The target is the N-acetylglucosaminyldiphosphoundecaprenol N-acetyl-beta-D-mannosaminyltransferase from Bacillota.

Target sequence: MRIDVLGVGFDNLTLEEAVEAGMDLVRAPGAHYVVTPNPEIVEVCRADPAVMDIVNHADLVLADGVGVVKGAAMLGTPLKGKVPGIEFAMGLMGKLAKEGRSIYLLGAKPGVAELAGKRLGEQYPGLKIAGTHDGYFKEDAPVVEAIRESGADVVLVCLGAPKQEKWMAKNGTATGAHLLCGLGGSLDVFAGVVERAPKFWCDHGLEWFYRLLKEPRRIGRMMKLPLFLVHVKQEKGKRR

Starting minibinder: MSPEEKEAFILKYIAFDAFYINNTDLFGEEDWDVLVETYFLLAEGNPDEALARFEKLFKENEKAFDEFFSQ

Backbone model:
């Protein structure tokens, strides 16, 4: 049973359980998709019912970050722990490599997905890189066809929220892949273009905050974490 | 409050919010109320009042806050 945090239903899984659930979806017939909401994405869902619906219909909804985990605990319905999207993807790729399966990398600036594919192929012997495509496209159809022709088992969709979730819901079946994973900026990390945040920031669910501090970005997006806590307090006051 | 001072305050508030959520066992309901009120005062364009509301909470926890981010 999913744990509700401000309308988003989270699967209550450890990282290891999430990776195994992901592999089960890869082996099952049909297309499936995974979302990894953090507090920012929860707030996007609250602002847009269409995005909320897409997220809640995902085959796996994984708590990306300590903020969601703590929010759930504050509401009296704790989660087992966080399942960061990058950690999930790495665990999945380890398993995919052992089965000789393939991934397609979709997203990031031109050249980045290709570099990520090269490095992942070296890091995970046995993992096949079926193809790559940058996130700078106008029309879905050619990209969907490229993925379908590649025969990829899994697509890592790194287009940023909520675009990637919308894309997966709309296009997943047509790709022929069994699992699509919405992973935001993960290709930049896999390519080595962006350094993985130090362990402290990752452990405290602050990797997104670390990245924002490293780039000249406007402070307005940073207010989503305080807003999330405001909304958790309001929900707690409603009590069931 | 100058635009630069407001930006520095907002950064500190956001950092404290991150500290809070990682250390919730150190805080009670009234501390959470302060964070919520600070949010609304900032959103309403009242940064001087927001700072005044937040300042006591920050000072009471400044040592732990600094230690948390010094790791």
């Amino acid at each position: 049973m999913r744990i509700d945090v401000l309308g988003v239903g989270f699967d209550n899984l450890t990282l290891e359980e999430a990776v195994e659930a992901g592999m089960d979806l890869v082996r099952a017939p049909g297309a499936h998709y995974v979302v990894t909401p953090n507090p920012e994405i929860v707030e996007v869902c609250r602002a847009d019912p269409a995005v909320m619906d897409i997220v809640n219909h995902a085959d796996l909804v994984l708590a990306d970050g300590v903020g969601v985990v703590k929010g759930a605990a504050m509401l009296g319905t704790p989660l087992k722990g966080k399942v960061p999207g990058i950690e999930f993807a790495m665990g999945l790729m380890g398993k995919l490599a052992k089965e000789g399966r393939s991934i397609y990398l979709l997203g990031a600036k031109p050249g980045v997905a290709e570099l990520a594919g090269k490095r992942l192929g070296e890091q995970y012997p046995g993992l096949k890189i079926a193809g790559t495509h940058d996130g700078y496209f106008k029309e879905d159809a050619p990209v969907v066809e490229a993925i379908r022709e590649s025969g990829a088992d899994v697509v890592l969709v790194c287009l940023g929220a909520p675009k990637q979730e919308k894309w997966m819901a709309k296009n997943g079946t047509a790709t022929g892949a069994h699992l699509l994973c919405g992973l935001g900026g993960s290709l930049d990390v896999f390519a080595g273009v962006v350094e993985r945040a130090p362990k402290f920031w990752c452990d405290h669910g602050l990797e997104w905050f670390y990245r924002l501090l490293k780039e000249p970005r406007r402070i307005g997006r940073m207010m989503k974490l305080p807003l999330f806590l405001v909304h958790v307090k309001q929900e707690k006051g409603k009590r069931r | 409050m100058s635009p630069e001072e407001k930006e520095a305050f907002i950064l500190k508030y956001i950092a404290f919010d991150a500290f809070y959520i990682n250390n919730t066992d150190l805080f009670g309901e009234e501390d959470w109320d302060v964070l919520v009120e600070t949010y609304f005062l900032l959103a309403e364009g009242n940064p001087d009042e927001a700072l005044a509301r937040f300042e006591k909470l920050f000072k009471e926890n400044e040592k732990a806050f600094d230690e948390f981010f010094s790791q």

All structures and binding effects described here were computed, not measured.

## Round 1: Ile14 and Asn22

With binder substitutions Ile14 to Asn and Asn22 to Ala, the predicted association deteriorated sharply. Ile14 had rested against the target's Met222, Met223 and Pro226, a greasy patch ill suited to an amide. Asn22 had hydrogen-bonded to the backbone of target His204, which alanine's side chain cannot do. The variant could not be placed reliably, and either loss might explain that.

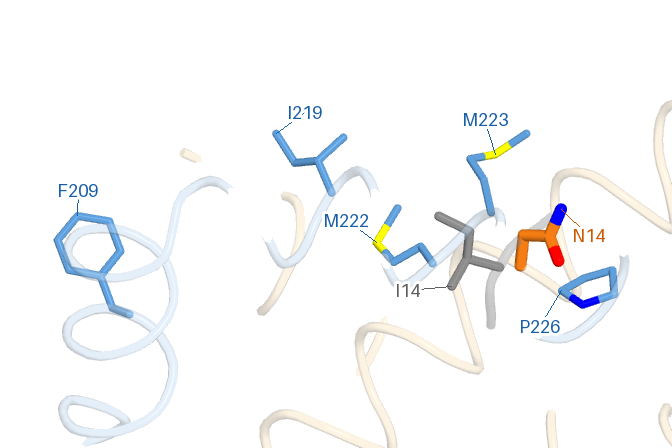
Ile14 to Asn near target Met222, Met223 and Pro226, with the old side chain gray, the new one orange and target residues blue. These views use one predicted model apiece and draw its polar contacts as dashes; only those that persist from model to model count as bonds in the text.

## Round 2: Glu29 and Tyr39

The variant with Glu29 to Asp and Tyr39 to Phe was predicted to be far less able to bind. Glu29 had formed salt bridges with target Lys233 and Lys236, while Tyr39 had covered target Met223, Pro226, Leu227 and Val230. Shortening an acid and removing a hydroxyl are modest changes, and with no dependable model of the complex, the contacts did not explain so large a drop.

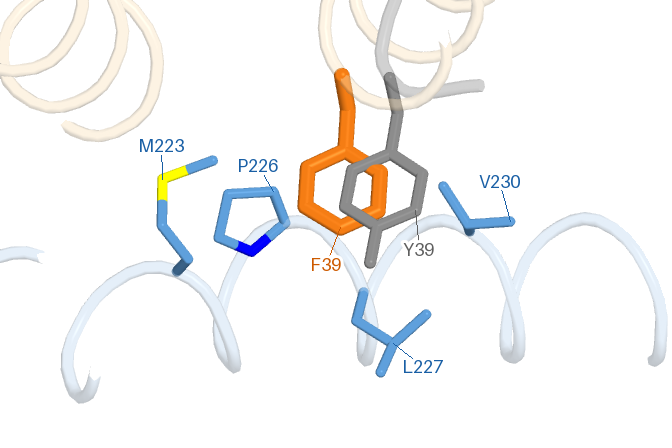
Tyr39 to Phe beside target Met223, Pro226, Leu227 and Val230.

## Round 3: Ile21 and Phe68

Adding Ile21 to Thr and Phe68 to Ile was expected to make binding much weaker. Ile21 had touched the target's Gly67, Lys70 and Leu229, and Phe68 its Phe200 and His204. The new binding position was uncertain, but both substitutions reduced nonpolar surface, a plausible cost.

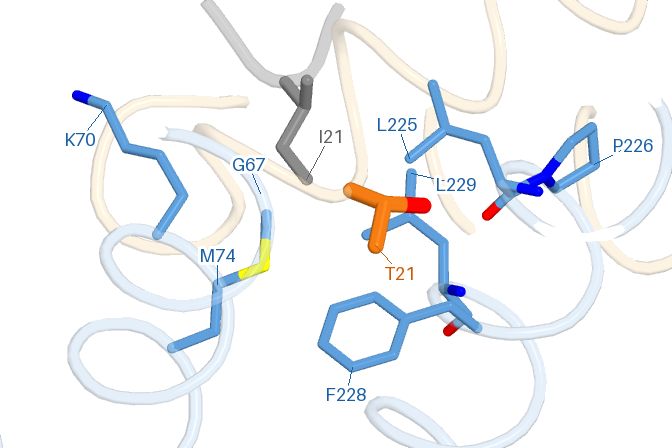
Ile21 to Thr, overlaid on the earlier pose, near target Gly67, Lys70 and Leu229.

## Round 4: Tyr13 and Asn22

The variant with Tyr13 to Arg and Asn22 to Arg probably bound less strongly, according to the prediction. Tyr13 had leaned on target Pro226, and Asn22 had bonded to target His204. No convincing arrangement emerged; long, charged side chains may have fitted these close contacts poorly.

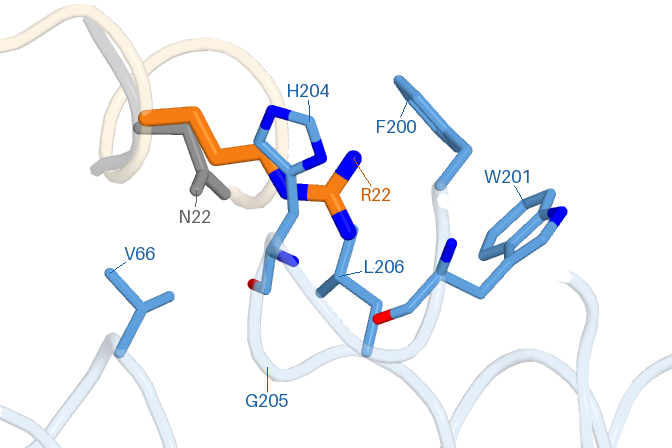
Asn22 to Arg, overlaid on the earlier pose, near target His204 and Leu206.

## Round 5: Glu7 and Phe68

When Glu7 to Lys and Phe68 to Tyr were made, predicted binding went down steeply. The first reversed a charge beside target Ile219, and the second added a hydroxyl to the ring against target Phe200 and His204. Either could have been unwelcome, but the complex was too uncertain to tell.

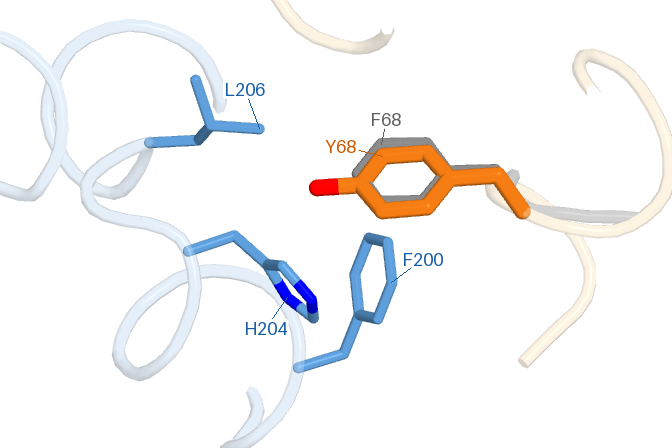
Phe68 to Tyr, overlaid on the earlier pose, beside target Phe200, His204 and Leu206.

## Round 6: Asp17 and Trp32

With Asp17 to Asn and Trp32 to Phe, the modelled association improved greatly, and this became the working design. Asp17 had touched only target Pro226, whereas Asn17 also reached Leu225 and Leu229. Removing a charge from such nonpolar surroundings may have helped.

Phe32 kept target Met74 and Lys233 and packed against Leu229, giving up tryptophan's hydrogen bond to that residue's backbone and its contacts with Val232 and Lys236. Binder Tyr20 also lost touch with Leu229. Neither substitution could be credited alone.

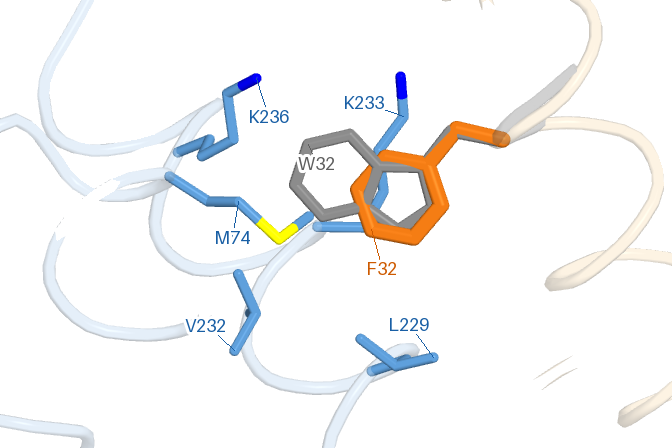
Trp32 to Phe among target Met74, Leu229, Val232, Lys233 and Lys236.

## Round 7: Glu29 and Asp33

The variant with Glu29 to Trp and Asp33 to Ile was predicted to be much less able to bind. Both acids had paired with target Lys233. Their nonpolar replacements could not balance its charge, which may be why no clear binding mode was found.

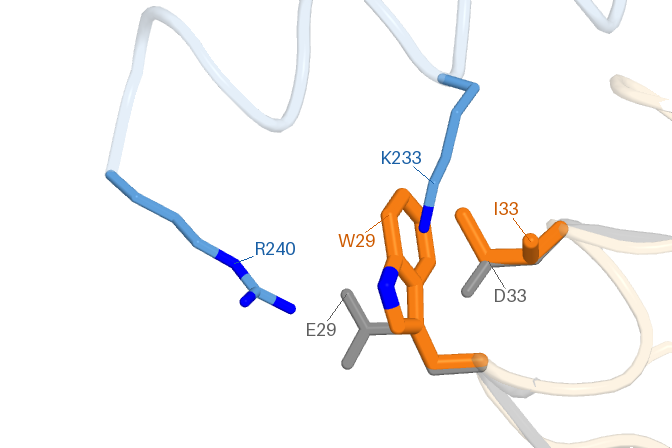
Glu29 to Trp and Asp33 to Ile, overlaid on the earlier pose, near target Lys233 and Arg240.

## Round 8: Tyr20 and Glu29

Adding Tyr20 to Phe and Glu29 to Asp was expected to make binding tighter, and both entered the working design. Without its hydroxyl, ring 20 traded target Met74 for Leu229, a natural hydrophobic partner. Asp29 kept the salt bridge to target Lys233. Its tolerance here cast suspicion on Tyr39 to Phe in round 2, although the background had changed.

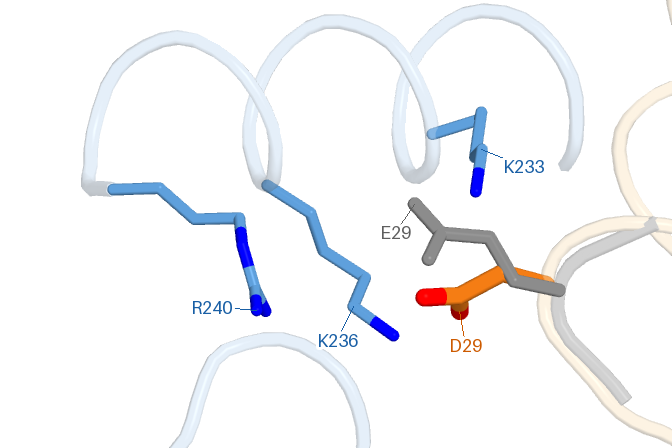
Glu29 to Asp near target Lys233, Lys236 and Arg240.

## Round 9: Asp29 and Phe69

The variant with Asp29 to Glu and Phe69 to Tyr probably bound about as strongly, by the prediction, so the working design stood. The longer acid reached target Lys236 as well as Lys233, and either ring at 69 rested on target Trp201. Unless the effects cancelled, charge mattered more than length at position 29.

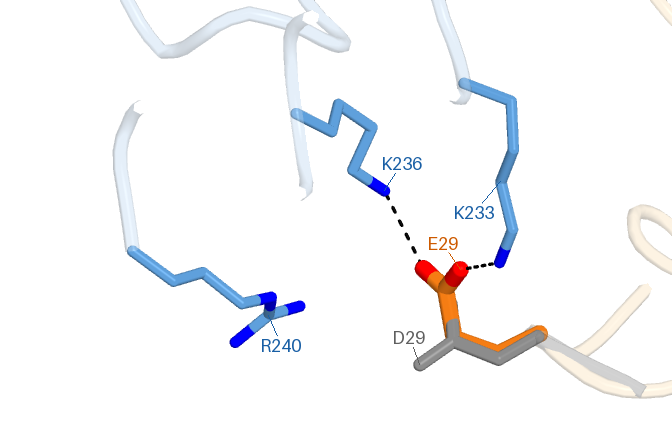
Asp29 to Glu near target Lys233, Lys236 and Arg240.

## Round 10: Glu7 and Leu42

When Glu7 to Pro and Leu42 to Ile were made, computed binding fell heavily. In the working design, Glu7 formed a salt bridge with target Arg218, while Leu42 only grazed target Met223. Proline removed the charge and could have disturbed the first helix, making it the likelier cause, though no trustworthy complex was obtained.

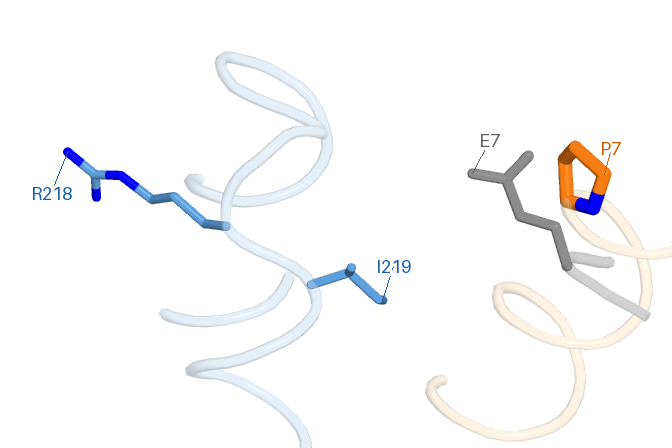
Glu7 to Pro beside target Arg218 and Ile219.

## Round 11: Leu11 and Asp29

With Leu11 to Trp and Asp29 to Leu, the predicted association deteriorated severely. Leu11 had fitted against target Ile219 and Met222, where tryptophan may have been too bulky, and Leu29 could not pair with target Lys233. As in round 7, the variant lacked an acid at 29 and had no well-defined placement.

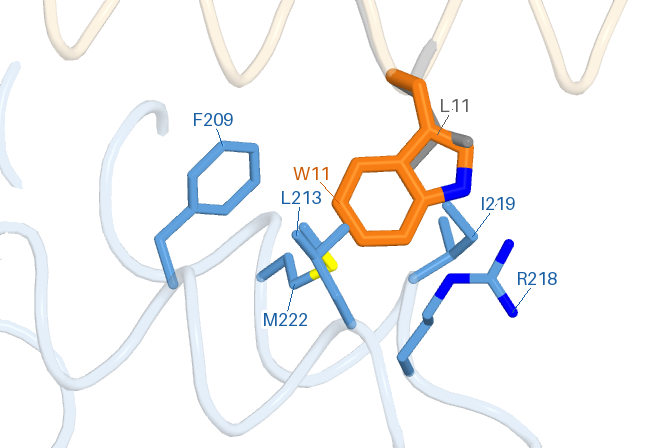
Leu11 to Trp, overlaid on the earlier pose, near target Phe209, Ile219 and Met222.

## Round 12: Ala43 and Glu60

The variant with Ala43 to Lys and Glu60 to Arg was predicted to be better able to bind, and became the working design. Neither position touched the target consistently before or after, so contacts did not explain the gain. An effect on the acidic binder's overall charge or fold was possible.

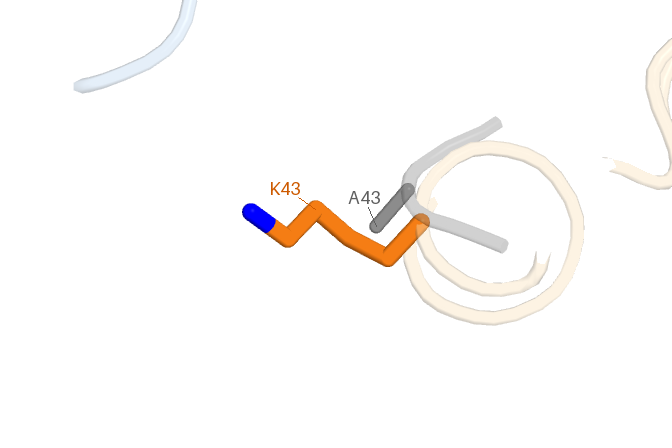
Ala43 to Lys, with no target residue near enough to draw.

## Round 13: Ala18 and Asn22

Adding Ala18 to Val and Asn22 to His was expected to make little difference to binding, and neither was kept. Val18 added target Phe209 and Leu225 to alanine's contact with Leu206. His22 preserved the backbone hydrogen bond to target His204 and also reached Val66 and Leu206. Elsewhere, binder Phe69 gained target Phe209, while binder Phe68 lost His204. A broader footprint thus brought no clear benefit.

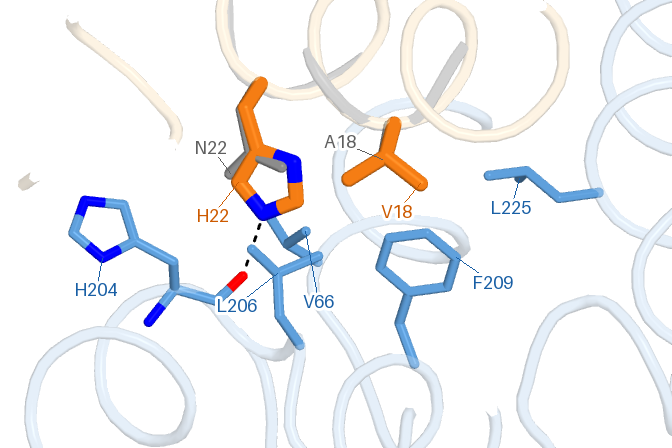
Asn22 to His and Ala18 to Val among target Val66, His204, Leu206, Phe209 and Leu225.

## Round 14: Ile10 and Phe68

The variant with Ile10 to Tyr and Phe68 to Trp probably bound less strongly, judging by the prediction. Tyr10 kept target Ile219 and added Met223. Trp68 retained target Phe200, His204 and Leu206 and gained a hydrogen bond to His204. These gains did not explain the decline, though the larger rings may have strained the fit.

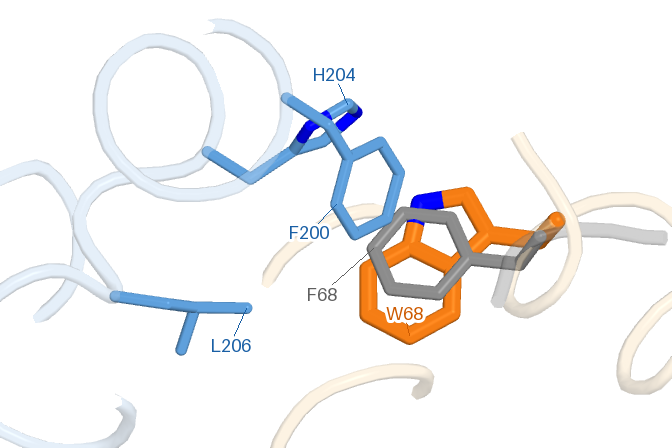
Phe68 to Trp against target Phe200, His204 and Leu206.

## Round 15: Tyr13 and Tyr39

When Tyr13 to Leu and Tyr39 to Val were made, predicted binding dropped a long way. Both tyrosines had lain on target Met223 and Pro226, with Tyr39 extending to Leu227 and Val230. The variant's position was unresolved, but smaller side chains presumably covered this patch less well.

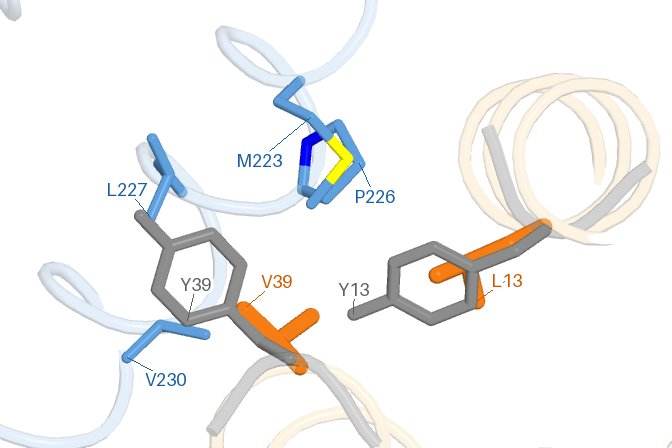
Tyr39 to Val and Tyr13 to Leu near target Met223, Pro226, Leu227 and Val230.

## Round 16: Tyr39 and Gln71

With Tyr39 to Asn and Gln71 to Ile, the modelled association deteriorated greatly. Asn39 kept only target Val230, losing Met223, Pro226 and Leu227, and Ile71 lacked glutamine's steady contact with target Phe200. Lost packing at either site may have contributed.

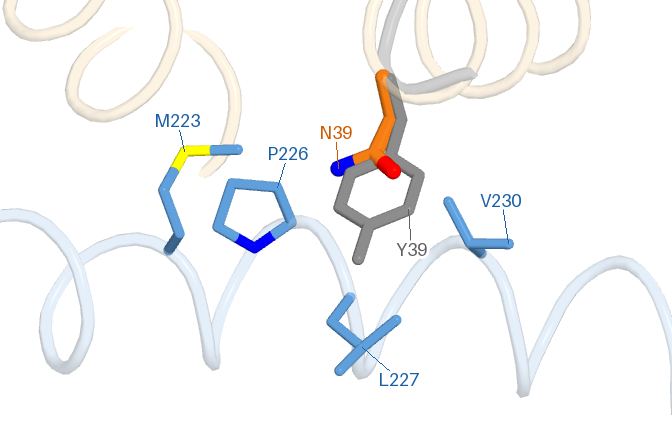
Tyr39 to Asn beside target Met223, Pro226, Leu227 and Val230.

## What the predictions favored

The best design came from round 12 and was predicted to bind far better than the start. It carried Asp17 to Asn, Tyr20 to Phe, Glu29 to Asp, Trp32 to Phe, Ala43 to Lys and Glu60 to Arg.

Final sequence: MSPEEKEAFILKYIAFNAFFINNTDLFGDEDFDVLVETYFLLKEGNPDEALARFEKLFKRNEKAFDEFFSQ

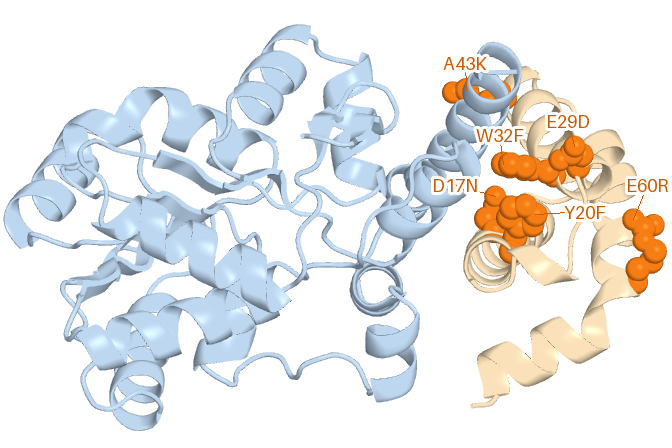
The final complex, with the target pale blue, the binder pale orange and side chains differing from the start as orange spheres.

Because substitutions came in pairs, single-position preferences remained inferences. The predictions favored covering the target's hydrophobic stretch from Ile219 to Val230 with aliphatic binder residues at 10, 11, 14 and 21 and tyrosines at 13 and 39. Every variant replacing Tyr39 fared much worse, even with phenylalanine. Around target Leu229, they favored neutral Asn17 with Phe20 and Phe32.

Target Lys233 was best met by an acid of either length at binder position 29, alongside Asp33. Near target Phe200 and His204, the predictions favored Phe68 and a backbone hydrogen bond from Asn22 or His22, while target Trp201 accepted either Phe69 or Tyr69. They argued against stripping those acids, replacing Glu7 with lysine or proline, putting small polar residues in place of the hydrophobic anchors, or enlarging side chains merely to add contacts.